The target is the hypersensitive response-inducing protein from sordariomyceta.

Target sequence: MQFSTAIVVLASAMSASAETLFSVSDFTAACIPHSSQCSYNFKVLQPGTGETTGVTCSAQKTSDGTLPAVTDGTCTDSARTWTISKPAAGGLTLTVSQQVSAASSQSGSYTIPASDLTTSQTGASVQQSYTGPTAFDLSD

Starting minibinder sequence: QTFYELLRRRLRRNRNRRFTREDIERIYRRAEMTEQSRWLFWILLRQIRRNGGTISAAELEQALRRYGFDQ

The two are predicted to dock like this:
Amino acid sequence: MQFSTAIVVLASAMSASAETLFSVSDFTAACIPHSSQCSYNFKVLQPGTGETTGVTCSAQKTSDGTLPAVTDGTCTDSARTWTISKPAAGGLTLTVSQQVSAASSQSGSYTIPASDLTTSQTGASVQQSYTGPTAFDLSD
Amino acid sequence: QTFYELLRRRLRRNRNRRFTREDIERIYRRAEMTEQSRWLFWILLRQIRRNGGTISAAELEQALRRYGFDQ
């Protein structure tokens, strides 16, 4: 008589789990060939609260053909702000924040892996762009 | 009326009650759809999930204070 102690499984720690705060869609990021400009464009919405359209967020920044950090990201007709940071290990971390009340705000993040950043050549111009999924969740 | 104002009214009448997700959703459907109302609703749904499906009136009051919605 053997028991399926194979159910050993689920002593898995239930740490304080990450919660999805925002959903990103239509995400694009590219440095423009033959230009010093790179751009980020995306939509962000808060899932599960009745928001269906989301808000448009974008920036254009001067850079050296690589996707730059962003410290002052804004969104159209919204109090949401965003940043891009560049982890030492590579990739890009997108964080979207929103002030909830005078005393509190909420933030969600996603780290784009370096494998989703591609360097391309157009004539003499060498530039970086994002080539990964255009939709992803931001978690706390 | 904002979601905060509607919640406060329910709390005055229901100090010893537990609220389900459906109860909170019903209140939320009557609220003005501001970004603040959406965030408060999201926070409460998270608390309800963490609590196993309900939130007490006391826990709801604590959330309102913690996130700076009370005067």

All structures and binding changes described here were computed, and none was measured.

## Step 1: Gln36→Met

Gln36→Met, in the binder's third helix, was predicted to leave binding essentially unchanged. Glutamine had grazed the target's Val100, and methionine reached along the strand from Gln98 to Ser101 without packing firmly. The starting design remained the parent sequence.

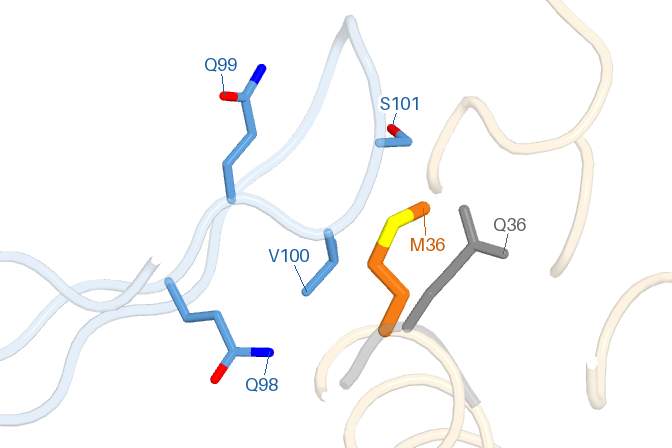
Gln36→Met beside target Gln98 to Ser101, with the old side chain gray, the new one orange and target residues blue. Only one of the repeated predictions is pictured each time, with dashes for its possible hydrogen bonds; some don't hold up in repeat predictions, and the text doesn't count them.

## Step 2: Trp39→Phe and Phe69→Leu

Together, Trp39→Phe in helix 3 and Phe69→Leu in the binder's tail were predicted to strengthen binding, and both were kept. Phe39 retained packing on target Leu21, Gln46, Val100 and Gln106, gave up Phe22 and Gln98, and added a backbone hydrogen bond to Gln46. Leu69 touched target Val100 and Ser101 as before. Tryptophan may have been too bulky, but neither mutation was tested alone.

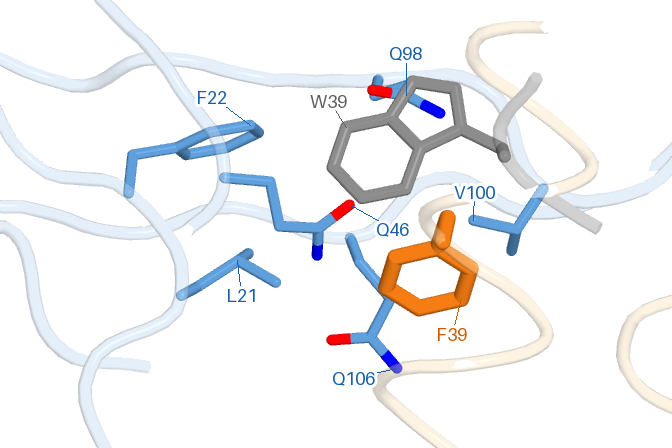
Trp39→Phe among target Leu21, Phe22, Gln46, Gln98, Val100 and Gln106.

## Step 3: Trp42→Arg

Trp42→Arg, in helix 3, ranked lower than the parent sequence and was discarded. Arginine formed a salt bridge with target Glu19 and new contacts with Pro47, but lost the ring's packing on Thr20, Leu21 and Gln46. The polar gains apparently could not replace a broad aromatic surface.

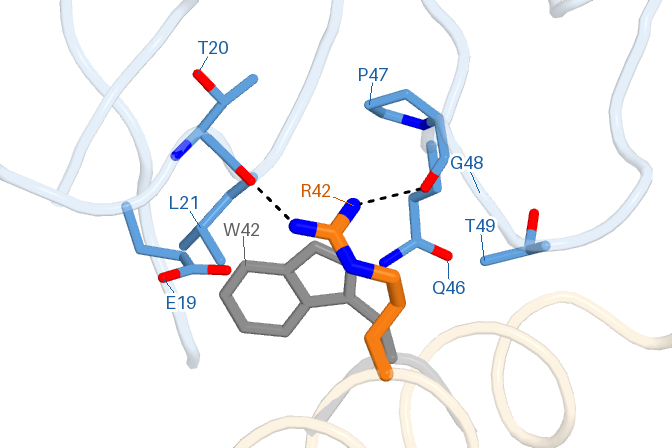
Trp42→Arg near target Glu19, Thr20, Leu21, Gln46, Pro47 and Thr49.

## Step 4: Tyr67→Leu

Tyr67→Leu, in helix 4, was predicted to be harmless, though it offered no gain and was not kept. Leucine still packed on target Val100, and its backbone hydrogen-bonded to Ser101, suggesting that this contact did not require a ring.

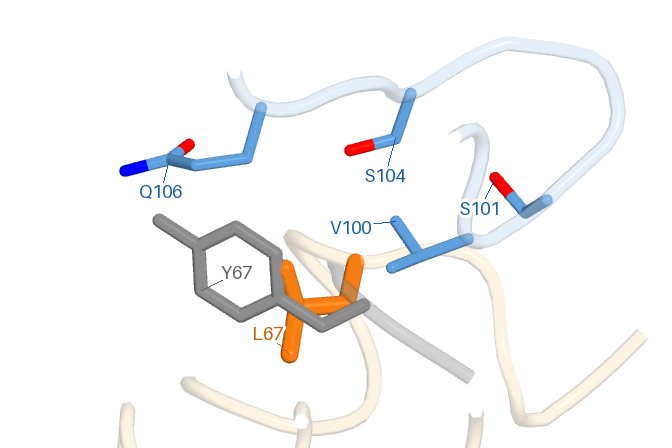
Tyr67→Leu beside target Val100, Ser101 and Ser104.

## Step 5: Glu25→Lys and Glu35→Phe

The variant with Glu25→Lys in helix 2 and Glu35→Phe in helix 3 was expected to be a much weaker binder and was dropped. It could not be placed reliably on the target. Glu25 had made no lasting contact, whereas Glu35 had hydrogen-bonded to target Ser78 and the Ala79 backbone and formed a salt bridge with Arg80. Phenylalanine's side chain can do none of this, making it the likelier cause.

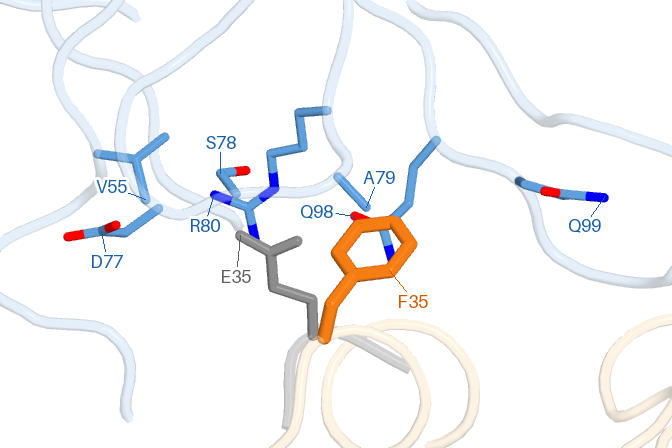
Glu35→Phe, laid onto the earlier design's pose, near target Ser78, Ala79, Arg80 and Gln98.

## Step 6: Gly68→Phe

Gly68→Phe, in the loop after helix 4, ranked about level with the parent sequence, which stayed in place. The ring packed on target Val100, which glycine had only brushed, but this extra contact brought no predicted benefit.

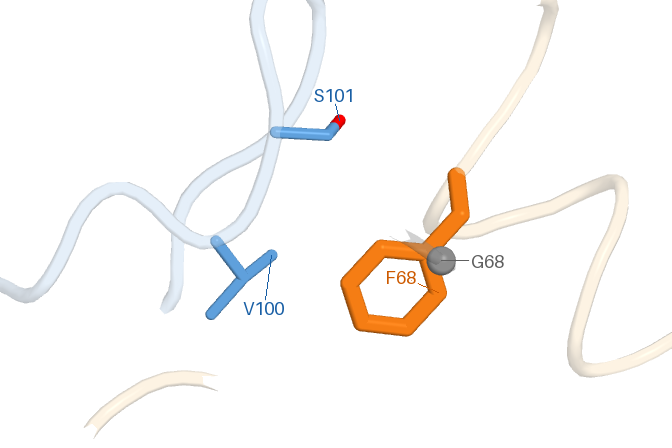
Gly68→Phe beside target Val100 and Ser101.

## Step 7: Tyr28→Gln and Arg66→Lys

Combining Tyr28→Gln in helix 2 with Arg66→Lys in helix 4 was predicted to weaken binding, so neither was retained. Tyrosine had packed on target Thr49 and hydrogen-bonded to its backbone, while the shorter glutamine scarcely reached it. Position 66 only skimmed target Ser101 either way, so the lost tyrosine probably mattered more.

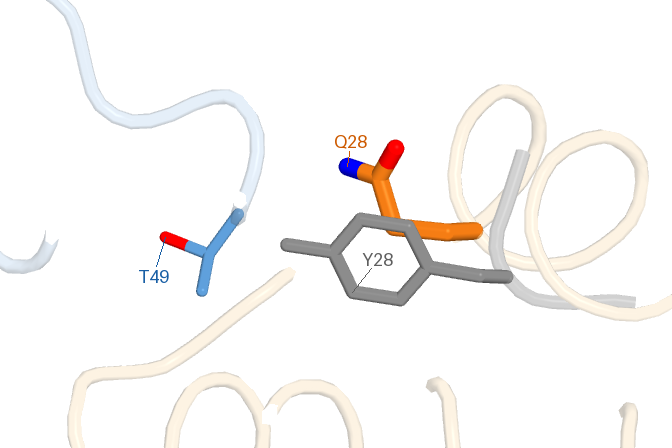
Tyr28→Gln beside target Thr49.

## Step 8: Gln36→Met

Gln36→Met, now alongside Phe39 and Leu69, was predicted to be helpful and joined the parent sequence. It exchanged a hydrogen bond to the target's Gln99 backbone for nonpolar packing on Val100. The same mutation had been neutral in step 1, so the intervening changes may have let methionine settle closer. A mutation's value can depend on its background.

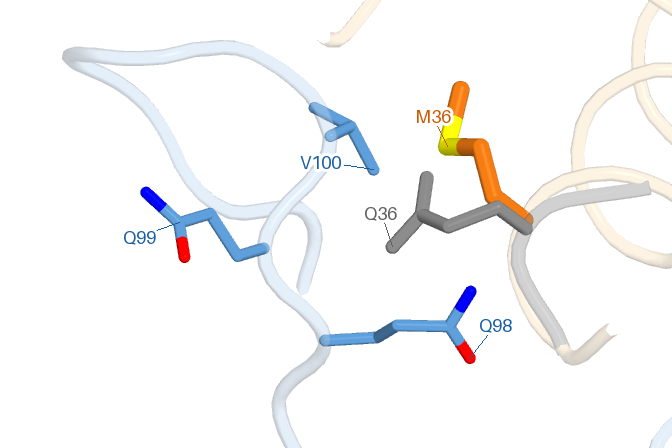
Gln36→Met against target Gln98, Gln99 and Val100.

## Step 9: Phe39→Ala

With Phe39→Ala, the design was predicted to bind much more tightly and became the parent sequence. Alanine gave up target Leu21 and the hydrogen bond to Gln46, but kept Val100 and Gln106 and added Gln98. The binder's Met36 also extended its packing to target Gln99 and Ser101. Removing the ring plausibly let helix 3 sit more snugly against this strand.

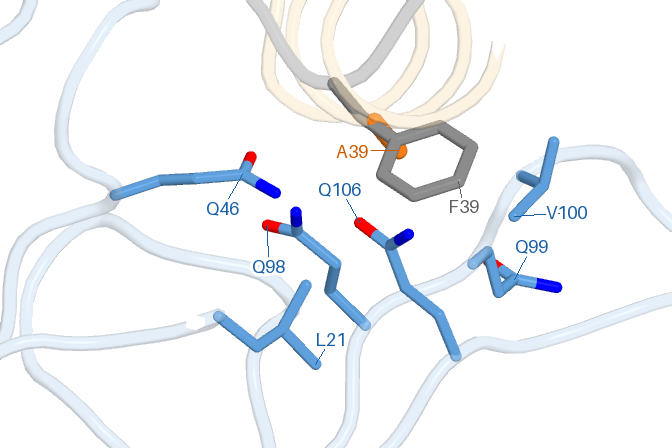
Phe39→Ala among target Leu21, Gln46, Gln98, Val100 and Gln106.

## Step 10: Tyr28→Met and Met36→Ser

Tyr28→Met with Met36→Ser ranked lower and was set aside. Met28 lost the hydrogen bond to target Thr49 and hardly touched that residue. The short Ser36 kept target Val100 but no longer packed on Gln99 or Ser101. Either loss could have contributed.

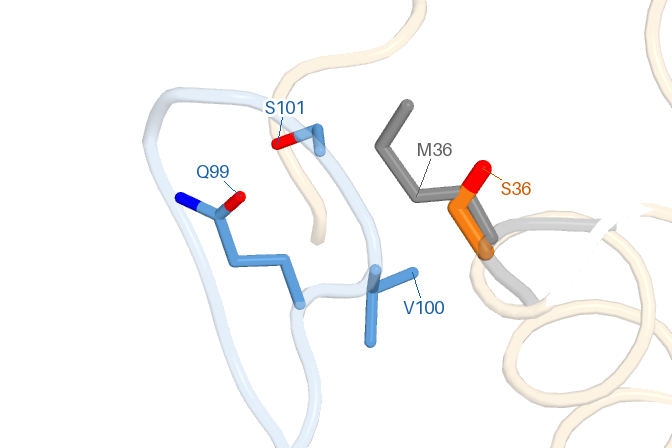
Met36→Ser beside target Gln99, Val100 and Ser101.

## Step 11: Arg38→Asp

Arg38→Asp, in helix 3, was predicted to weaken binding sharply and was rejected. Arginine had sat near the target's like-charged Arg80, but had also hydrogen-bonded to the Thr49 backbone and packed on Glu51. Aspartate lost both contacts, and the binder's Tyr28 lost its own hydrogen bond to Thr49. Arginine's reach and its positive charge near Glu51 seemingly outweighed any repulsion.

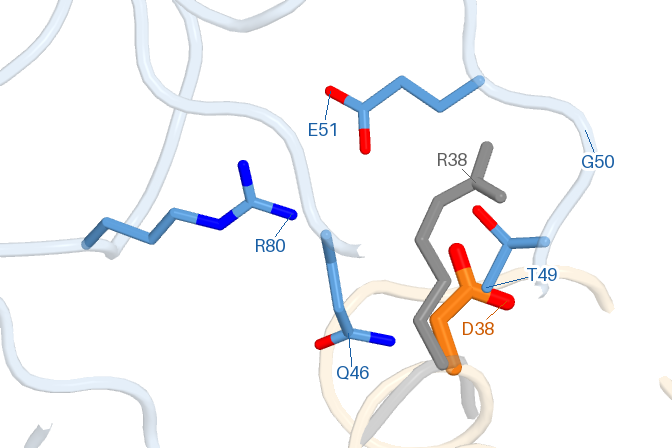
Arg38→Asp near target Gln46, Thr49, Glu51 and Arg80.

## Step 12: Trp42→Leu

Trp42→Leu was predicted to be harmful and was not kept. Tryptophan had spanned target Glu19, Thr20, Leu21, Gln46 and Thr49 and hydrogen-bonded to the Thr20 backbone. Leucine packed only on Gln46. Taken with step 3, this suggested that the site needed the wide indole ring, beyond mere length or hydrophobicity.

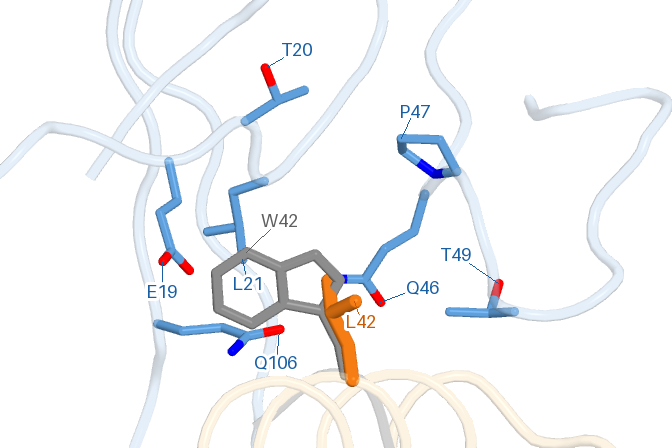
Trp42→Leu near target Glu19, Thr20, Leu21, Gln46 and Thr49.

## Step 13: Leu69→Phe

The reversion Leu69→Phe made no appreciable difference to predicted binding, so leucine stayed. Phenylalanine kept the contact with target Ser101 and added Val100. This tolerance hinted that position 39 had driven the gain in step 2, although the background had since changed.

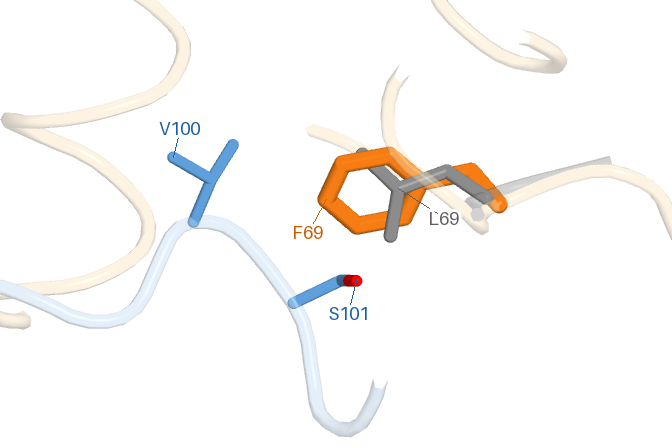
Leu69→Phe beside target Val100 and Ser101.

## Step 14: Ala39→Val and Arg49→Glu

Ala39→Val with Arg49→Glu, both in helix 3, ranked far lower and was discarded. Valine kept alanine's packing partners, but the binder's Met36 lost target Gln99 and Ser101, as though the branched side chain propped the helix away. Glu49 gave up the salt bridge to target Glu19, whose charge it now shared. The two effects could not be separated.

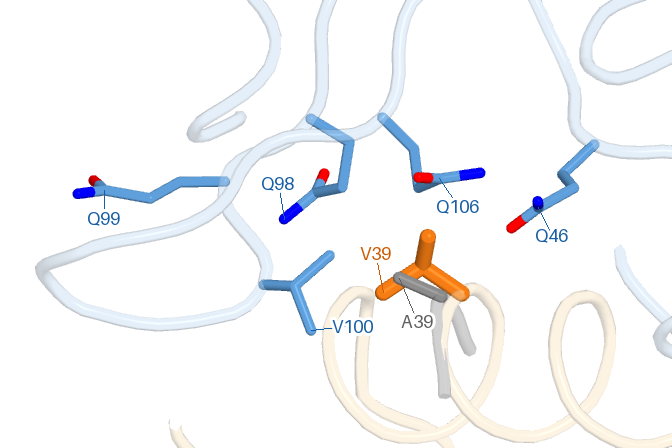
Ala39→Val among target Gln46, Gln98, Val100 and Gln106.

## Step 15: Glu35→Asp and Met36→Glu

The variant carrying Glu35→Asp and Met36→Glu was predicted to bind more weakly, and the parent sequence stood. The shorter Asp35 held on to target Ser78 and Arg80 but missed the Ala79 backbone. Glu36 made only glancing contact with target Gln99 and Val100, where a charge was probably a poor substitute for methionine's nonpolar surface.

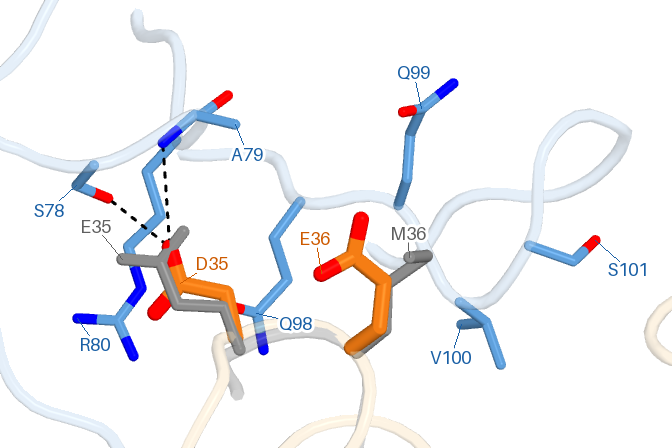
Glu35→Asp and Met36→Glu near target Ser78 to Arg80 and Gln98 to Ser101.

## Step 16: Ala39→Leu and Phe41→Tyr

Ala39→Leu with Phe41→Tyr, both in helix 3, was expected to give a weaker binder and was not adopted. Tyr41 packed on target Thr49 just as phenylalanine had. Leu39 added a backbone hydrogen bond to target Gln46, but the binder's Met36 again lost Gln99 and Ser101. That repeated loss pointed to crowding at position 39, without ruling out an effect of Tyr41.

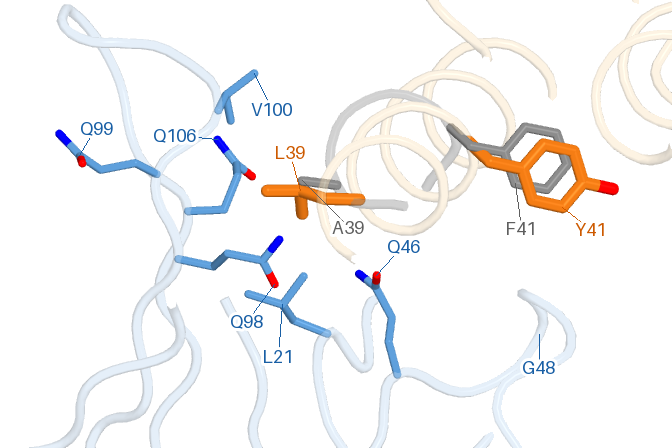
Ala39→Leu and Phe41→Tyr near target Gln46, Gly48, Gln98, Val100 and Gln106.

## What the predictions favored

The best design came from step 9 and carried Gln36→Met, Trp39→Ala and Phe69→Leu. It had a confidently modelled interface and was predicted to bind much more tightly than the starting design.

Final sequence: QTFYELLRRRLRRNRNRRFTREDIERIYRRAEMTEMSRALFWILLRQIRRNGGTISAAELEQALRRYGLDQ

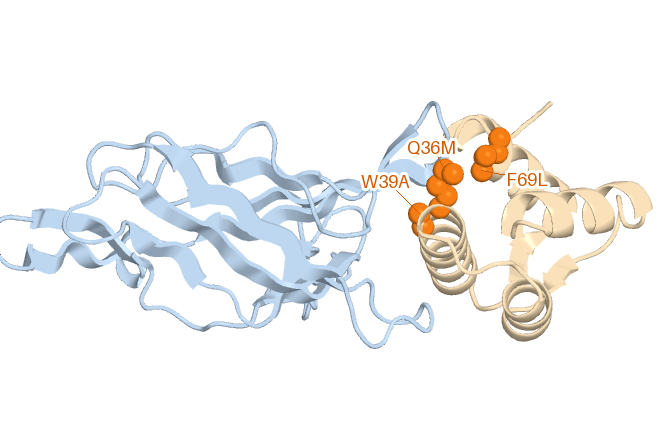
The final complex, with the target pale blue, the binder pale orange and side chains that differ from the start as orange spheres.

Helix 3 carried most of the interface. Against the target strand around Val100, the predictions favored a very small side chain at binder position 39 beside a long, nonpolar methionine at 36. They also favored tryptophan at 42 to cover target Leu21 and Gln46, and arginine at 38 to reach target Thr49 and Glu51.

Evidence from paired mutations was less direct, but supported Glu35 facing target Ser78 to Arg80, Tyr28 holding target Thr49, and Arg49 paired with target Glu19. The binder's Arg46 and Arg50 also formed salt bridges, with target Asp140 and Glu19 respectively, but were never varied. Binder positions 67 to 69 tolerated the hydrophobic replacements tried.

The predictions argued against bulk at 39, replacing the ring at 42 and an acidic residue at 38. More tentatively, they disfavored acids at 36 or 49 and losing the carboxylate at 35.